The binder, a nanobody, covered a surface of a bacterial DUF736 domain-containing protein built mostly from strands, where hydrophobic side chains lay among charged ones and a few loop residues joined in.

Target sequence: MATIGTFTADKDGFTGTLRTLTLNVKAKLVPNDKGDNEHAPDFRVQAAGYDIGAAWRKVSKAERLYISVTLDDPSFPATVYARLIEEEGGTHNLIWSRSKPQVA

Starting binder sequence: EVQLVESGGGVVQPGGSLRLSCAASGFTLGRYVTYWYRQAAGIERELIASILLKSHIRYVDSVKGRFTISRDNSENTMYLQMNSLRAEDTGLYYCASPKSLLYTGPSSRVKYWGQGTLVTVSS

Predicted complex (target, then binder):
Amino acid sequence: MATIGTFTADKDGFTGTLRTLTLNVKAKLVPNDKGDNEHAPDFRVQAAGYDIGAAWRKVSKAERLYISVTLDDPSFPATVYARLIEEEGGTHNLIWSRSKPQVA
Amino acid sequence: EVQLVESGGGVVQPGGSLRLSCAASGFTLGRYVTYWYRQAAGIERELIASILLKSHIRYVDSVKGRFTISRDNSENTMYLQMNSLRAEDTGLYYCASPKSLLYTGPSSRVKYWGQGTLVTVSS
């Protein structure tokens, strides 16, 4: 697991930076108007004016709220899975995992 | 400006029912964790119910099976249906929110409180 981004809550979403060995871009989680579809993403992930992923609010086994993030762009060799987690002090870290999360 | 306004409190006999409402303005209830608390005289506020997501609702044991929390996103309103009320349910009932998209910490993290609505259960 690795931290690939740092984000700040911004009114209804998040703004921050994606940083890996090959990426260093500003990114946003923009609220998605999903209506009554509980399976639709809660957020769209945008960078450099492109939609590069989607995100869903989830509750962990420890009953903590987090955001499950999927990044998928033609420039990526594979889908990137990550979780946005609030740390103590109010910082929000995007934690990459090689394992695909189970999505209901 | 965030406001939470409770209503629906009153005097009811033991075994009776009440439905409390919490109307929100200044934020969208469906996007945030929201709570019901109660406070009896001389006691600290007690978290009694929470709604984290549509499918993630929690109750304390003392109200489980008797109280039901719900939300109406079109009305931006949260409800607490209270059935089989007991004298020990008497108190001031608050809705509350940390106004946080991720964290649902203990009561010390609550940022917004309503003014409360009084429920009195007496014969």

Residues are numbered sequentially along each chain, not by an antibody scheme. Every structure and outcome here reflects a computed view of the interface, and none was measured in a laboratory. Each trial made substitutions in the reference, meaning the best binder so far, which at first was the starting design.

## Trial 1: positions 53 and 102

The binder with L53->R and L102->Y was predicted to bind less avidly than the reference. In CDR2, L53 had rested against target R57, K58, V59 and L65. In CDR3, L102 had nestled among target F14, L65, Y66, I67, L84, I85, E86 and H92. The variant could not be placed reliably. A positive charge beside basic residues, or a large ring in a space fitted to leucine, could have been responsible.

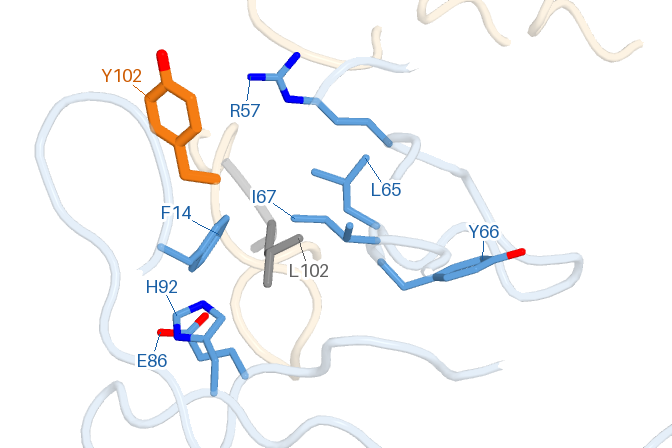
Binder L102->Y near target F14, L65, I67 and E86, with the old side chain gray, the new one orange and target residues blue. Throughout, dashed lines are the polar contacts of just the one model drawn; a bond that most other predictions lack is treated as absent in the text.

## Trial 2: positions 56 and 101

Here H56->Y and L101->N were examined, and predicted binding was diminished. H56 in CDR2 had touched target V59, while L101 in CDR3 lay against target G13, F14 and F43. No dependable pose emerged. A polar amide probably suited those phenylalanines poorly, although the tyrosine may also have contributed.

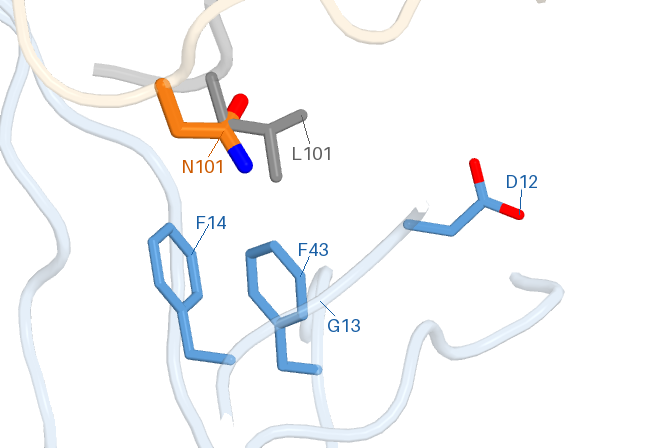
Binder L101->N, overlaid on the earlier pose, near target G13, F14 and F43.

## Trial 3: position 52

In the L52->I variant, modelled binding was about as strong as in the reference, which was retained. This CDR2 side chain shifted from target V59 to L65, and binder Y103 lost contact with target E86. Exchanging one hydrophobic partner for another apparently cost little.

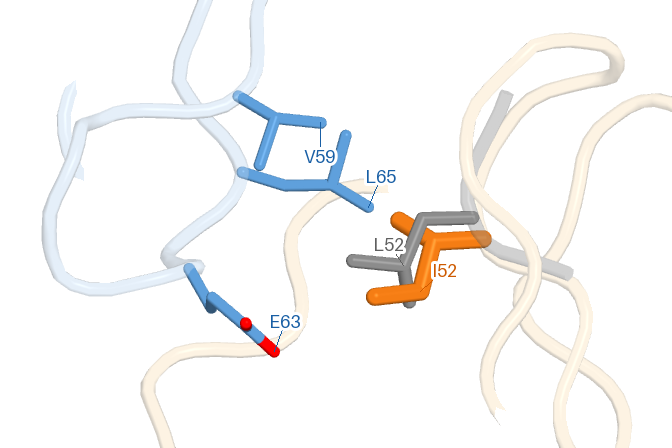
Binder L52->I near target V59, E63 and L65.

## Trial 4: positions 101 and 102

Carrying L101->Y and L102->H, the binder formed a weaker predicted interaction than the reference. Both leucines had leaned on target F14 and its neighbours. The new arrangement was uncertain, but rigid, more polar rings plausibly fitted this greasy patch less well.

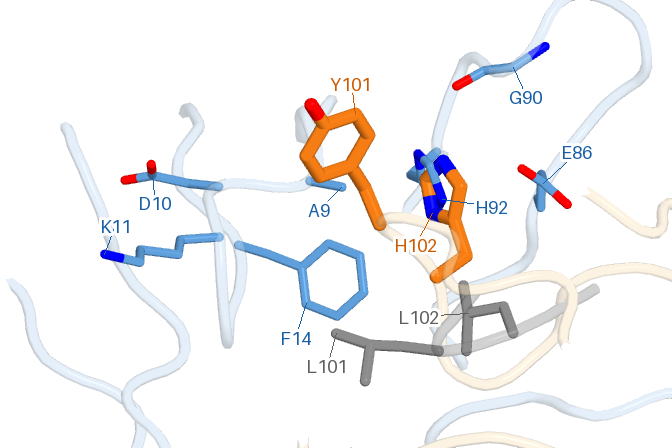
Binder L101->Y and L102->H, overlaid on the earlier pose, near target A9, F14, E86 and H92.

## Trial 5: positions 56 and 101

Introducing H56->Y and L101->D weakened computed binding. No reliable pose showed what became of the contacts with target V59, G13, F14 and F43. Burying a carboxylate against phenylalanines is generally costly, but this trial shared H56->Y with trial 2, so neither isolated position 101.

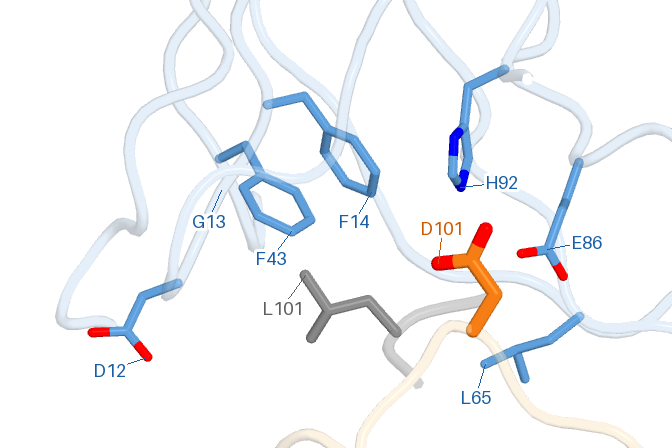
Binder L101->D, overlaid on the earlier pose, near target D12, F14 and F43.

## Trial 6: positions 31 and 52

With R31->G and L52->P, the binder was expected to hold the target less tightly than the reference. R31 in CDR1 had made a backbone hydrogen bond to target R57, and L52 had touched target V59. The variant's placement was unresolved. Glycine loosens a backbone and proline constrains it, so either might have distorted its loop.

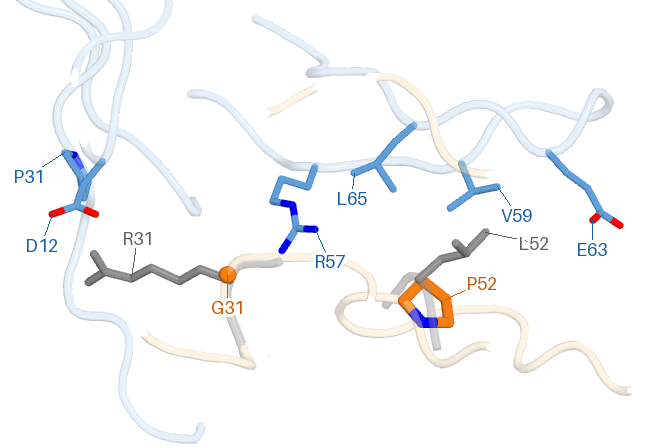
Binder R31->G and L52->P, overlaid on the earlier pose, near target D12, R57 and V59.

## Trial 7: position 32

Y32->H was examined next, and predicted binding was essentially unaffected, so the reference stayed. Y32 in CDR1 had hydrogen-bonded to target D12 and the backbone of target K11. Histidine can make similar bonds, though the pose was too uncertain to show them.

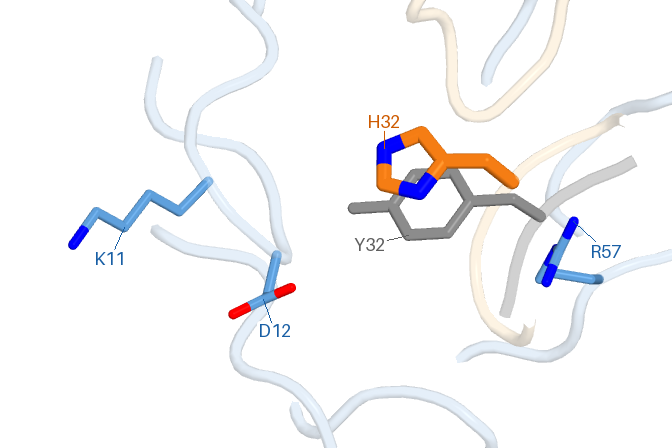
Binder Y32->H near target K11, D12 and R57.

## Trial 8: position 31

In the R31->E variant, modelled binding was weaker than in the reference. Glutamate could in principle have kept the backbone bond to target R57, but no trustworthy pose was found. Repulsion from nearby target D12 was one possible cause.

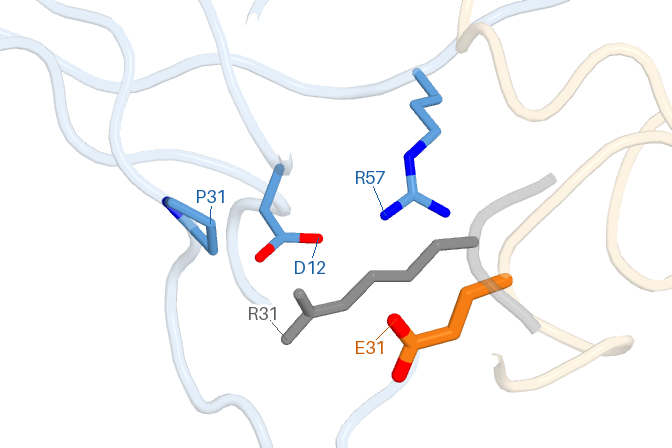
Binder R31->E near target D12, P31 and R57.

## Trial 9: position 52

Carrying L52->T, the binder made a weaker predicted interaction than the reference. Its contacts could not be assigned. Since isoleucine had been tolerated, threonine was probably too small or too polar for the surface around target V59 and L65.

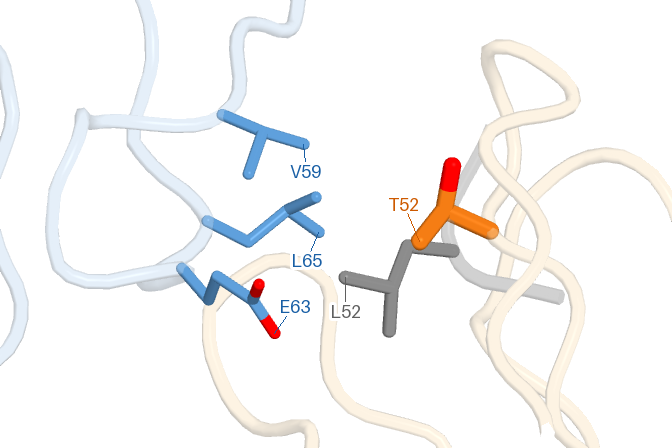
Binder L52->T, overlaid on the earlier pose, near target V59, E63 and L65.

## Trial 10: positions 31 and 103

Together, R31->D and Y103->E weakened computed binding. R31 had bonded to target R57, and Y103 in CDR3 had lain against target E86. The variant had no settled placement, but either new carboxylate might have met a like charge, at target D12 or E86 respectively.

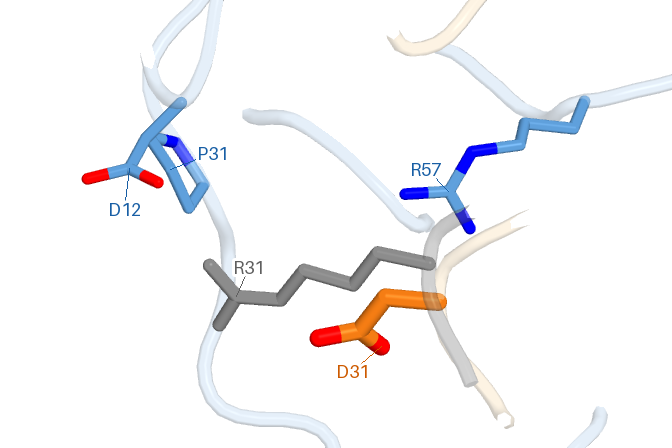
Binder R31->D near target D12, P31 and R57.

## Trial 11: positions 31 and 53

The binder with R31->L and L53->I was predicted to bind more avidly, and it became the reference. L31 kept the backbone bond to target R57 and added packing against target D12 and P31. I53 stayed on target R57, K58 and V59 but left L65. New hydrogen bonds joined binder T28 to target D12 and the backbone of binder L52 to target R57, while binder Y103 lost its packing on target E86. CDR1 and CDR2 seemed better seated, though neither substitution could be credited alone.

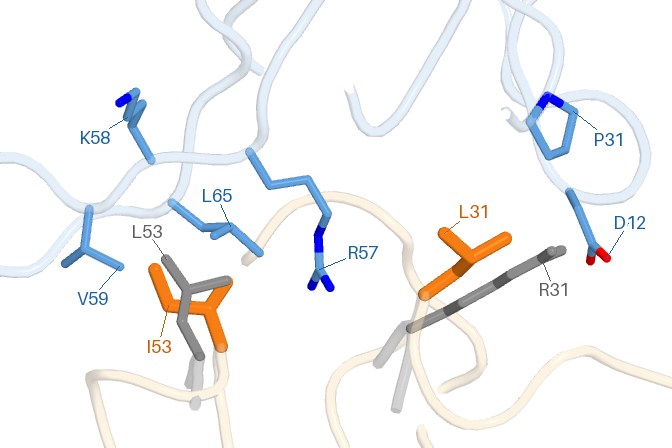
Binder R31->L and L53->I near target D12, P31, R57, K58 and V59.

## Trial 12: position 32

Y32->H was examined on the new reference, and predicted binding was greatly enhanced, so it was carried forward. H32 kept tyrosine's hydrogen bonds to target K11 and D12 but no longer packed on D12. Binder L31 now reached target D42 and F43, binder L101 exchanged target G13 for A9, and binder L102 left target H92.

The same substitution had been neutral in trial 7. Perhaps the smaller ring let L31 settle further in, a benefit unavailable while that position held arginine.

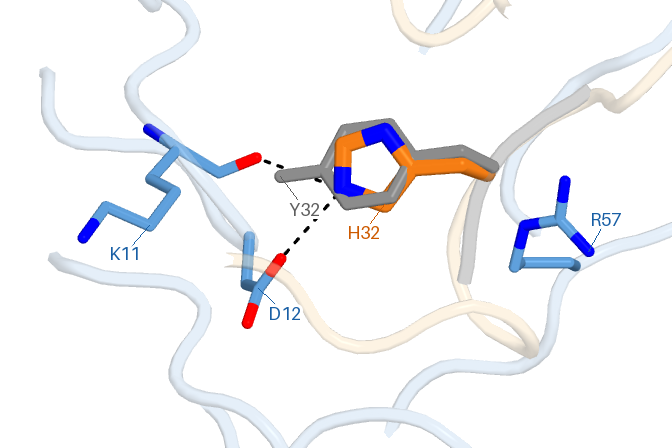
Binder Y32->H beside target K11, D12 and R57.

## Trial 13: position 33

In the V33->E variant, modelled binding was far weaker than in the reference. V33 in CDR1 had only grazed target R57 and L65, whereas glutamate pressed against L65. Among other shifts, binder I53 lost target K58, and binder L102 lost its backbone bond to target E86. A charge against a hydrophobic side chain probably unsettled the wider interface.

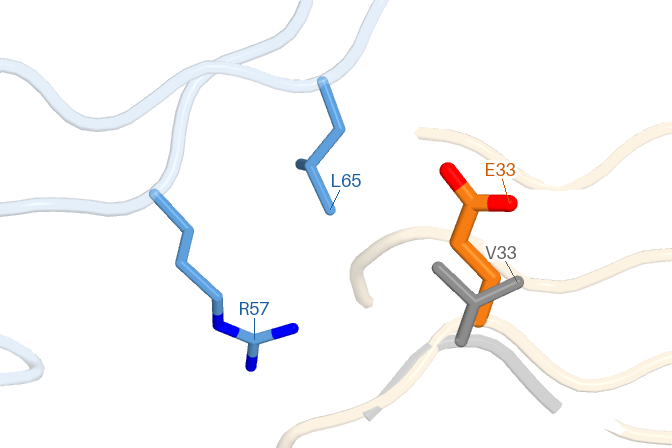
Binder V33->E near target R57 and L65.

## Trial 14: positions 26 and 102

Carrying G26->A and L102->S, the binder formed a much weaker predicted interaction than the reference. G26 in CDR1 had made a backbone bond to target K11, and L102 had occupied the patch around target F14, I67 and L84. No reliable pose remained. Small, polar serine likely left that patch unfilled, although alanine may also have strained CDR1.

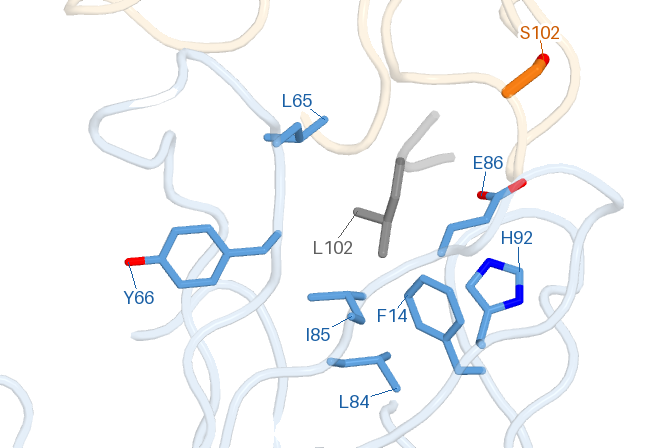
Binder L102->S, overlaid on the earlier pose, near target F14, L65, L84 and E86.

## Trial 15: position 33

Introducing V33->D sharply weakened computed binding. Valine's light touch on target R57 and L65 gave way to an undetermined pose. Together with trial 13, this suggested that the site tolerated negative charge poorly despite the nearby arginine.

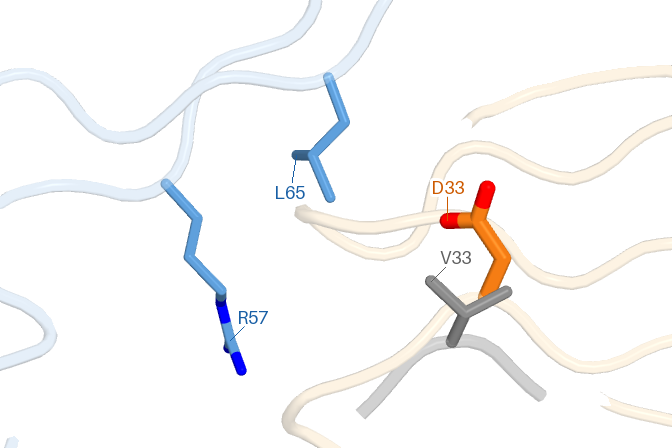
Binder V33->D near target R57 and L65.

## Trial 16: positions 52 and 99

With L52->I and K99->R, the binder was expected to bind about as avidly as the reference, and neither substitution was kept. Position 52 again moved from target V59 to L65, retaining its backbone bond to target R57. Position 99 in CDR3 made no lasting contact with either side chain. Added packing, including binder V2 on target K11, may have offset the backbone bonds lost from binder L102 and Y103 to target E86.

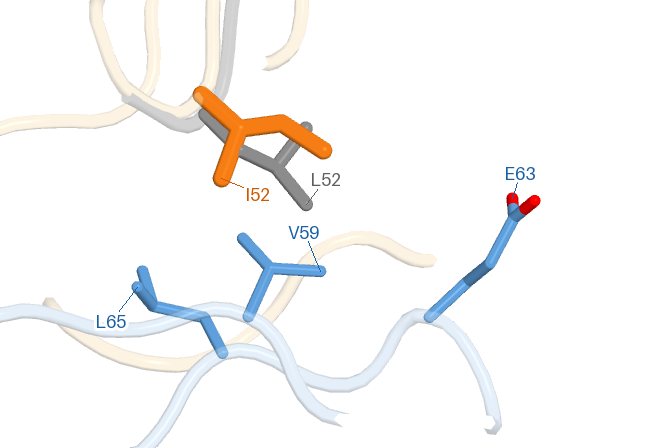
Binder L52->I beside target V59, E63 and L65.

## Trial 17: position 53

Here the reversion I53->L was examined, and predicted binding was greatly diminished. Leucine kept target R57, K58 and V59 and regained L65, but binder L31 lost both target D42 and its backbone bond to R57. Isoleucine therefore mattered in this background, perhaps because its shape let CDR1 sit closely.

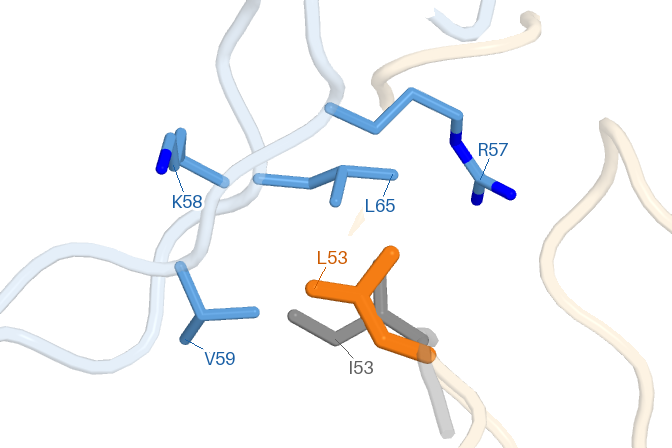
Binder I53->L near target R57, K58, V59 and L65.

## Trial 18: position 53

In the I53->M variant, modelled binding was weaker than in the reference. Methionine touched the same target residues, yet binder L52 lost target V59, and target E86 lost its backbone bond from binder L102 and its packing with binder Y103. Like leucine, methionine lacks isoleucine's branch next to the backbone, which may have steadied the fit.

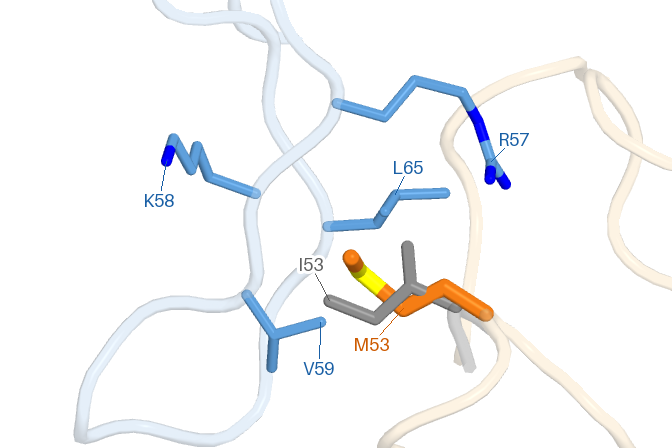
Binder I53->M near target R57, K58, V59 and L65.

## What this target wanted

The best design came from trial 12 and carried R31->L, Y32->H and L53->I. It was predicted to bind far better than the start, with moderate confidence in its modelled interface.

Final binder sequence: EVQLVESGGGVVQPGGSLRLSCAASGFTLGLHVTYWYRQAAGIERELIASILIKSHIRYVDSVKGRFTISRDNSENTMYLQMNSLRAEDTGLYYCASPKSLLYTGPSSRVKYWGQGTLVTVSS

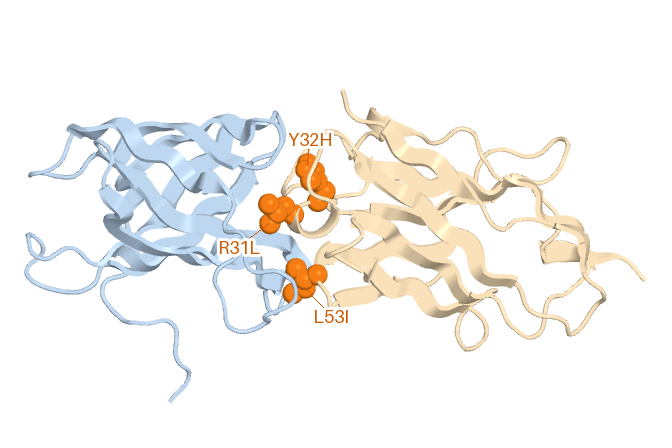
The final complex, with the target pale blue, the binder pale orange and the side chains from R31->L, Y32->H and L53->I as orange spheres.

In CDR3, the predictions favored keeping leucines at binder positions 101 and 102 against the hydrophobic patch around target F14, although these were changed only in paired substitutions. In CDR2, they favored isoleucine at 53 against target R57 to V59, with leucine or isoleucine at 52. In CDR1, they favored leucine at 31 against target P31 and F43, combined with histidine at 32 to hydrogen-bond with target K11 and D12.

The predictions disfavored acidic residues at binder position 31 and especially 33, where valine served better, as well as threonine at 52 and leucine or methionine at 53. Less directly, they argued against polar or charged replacements for the CDR3 leucines.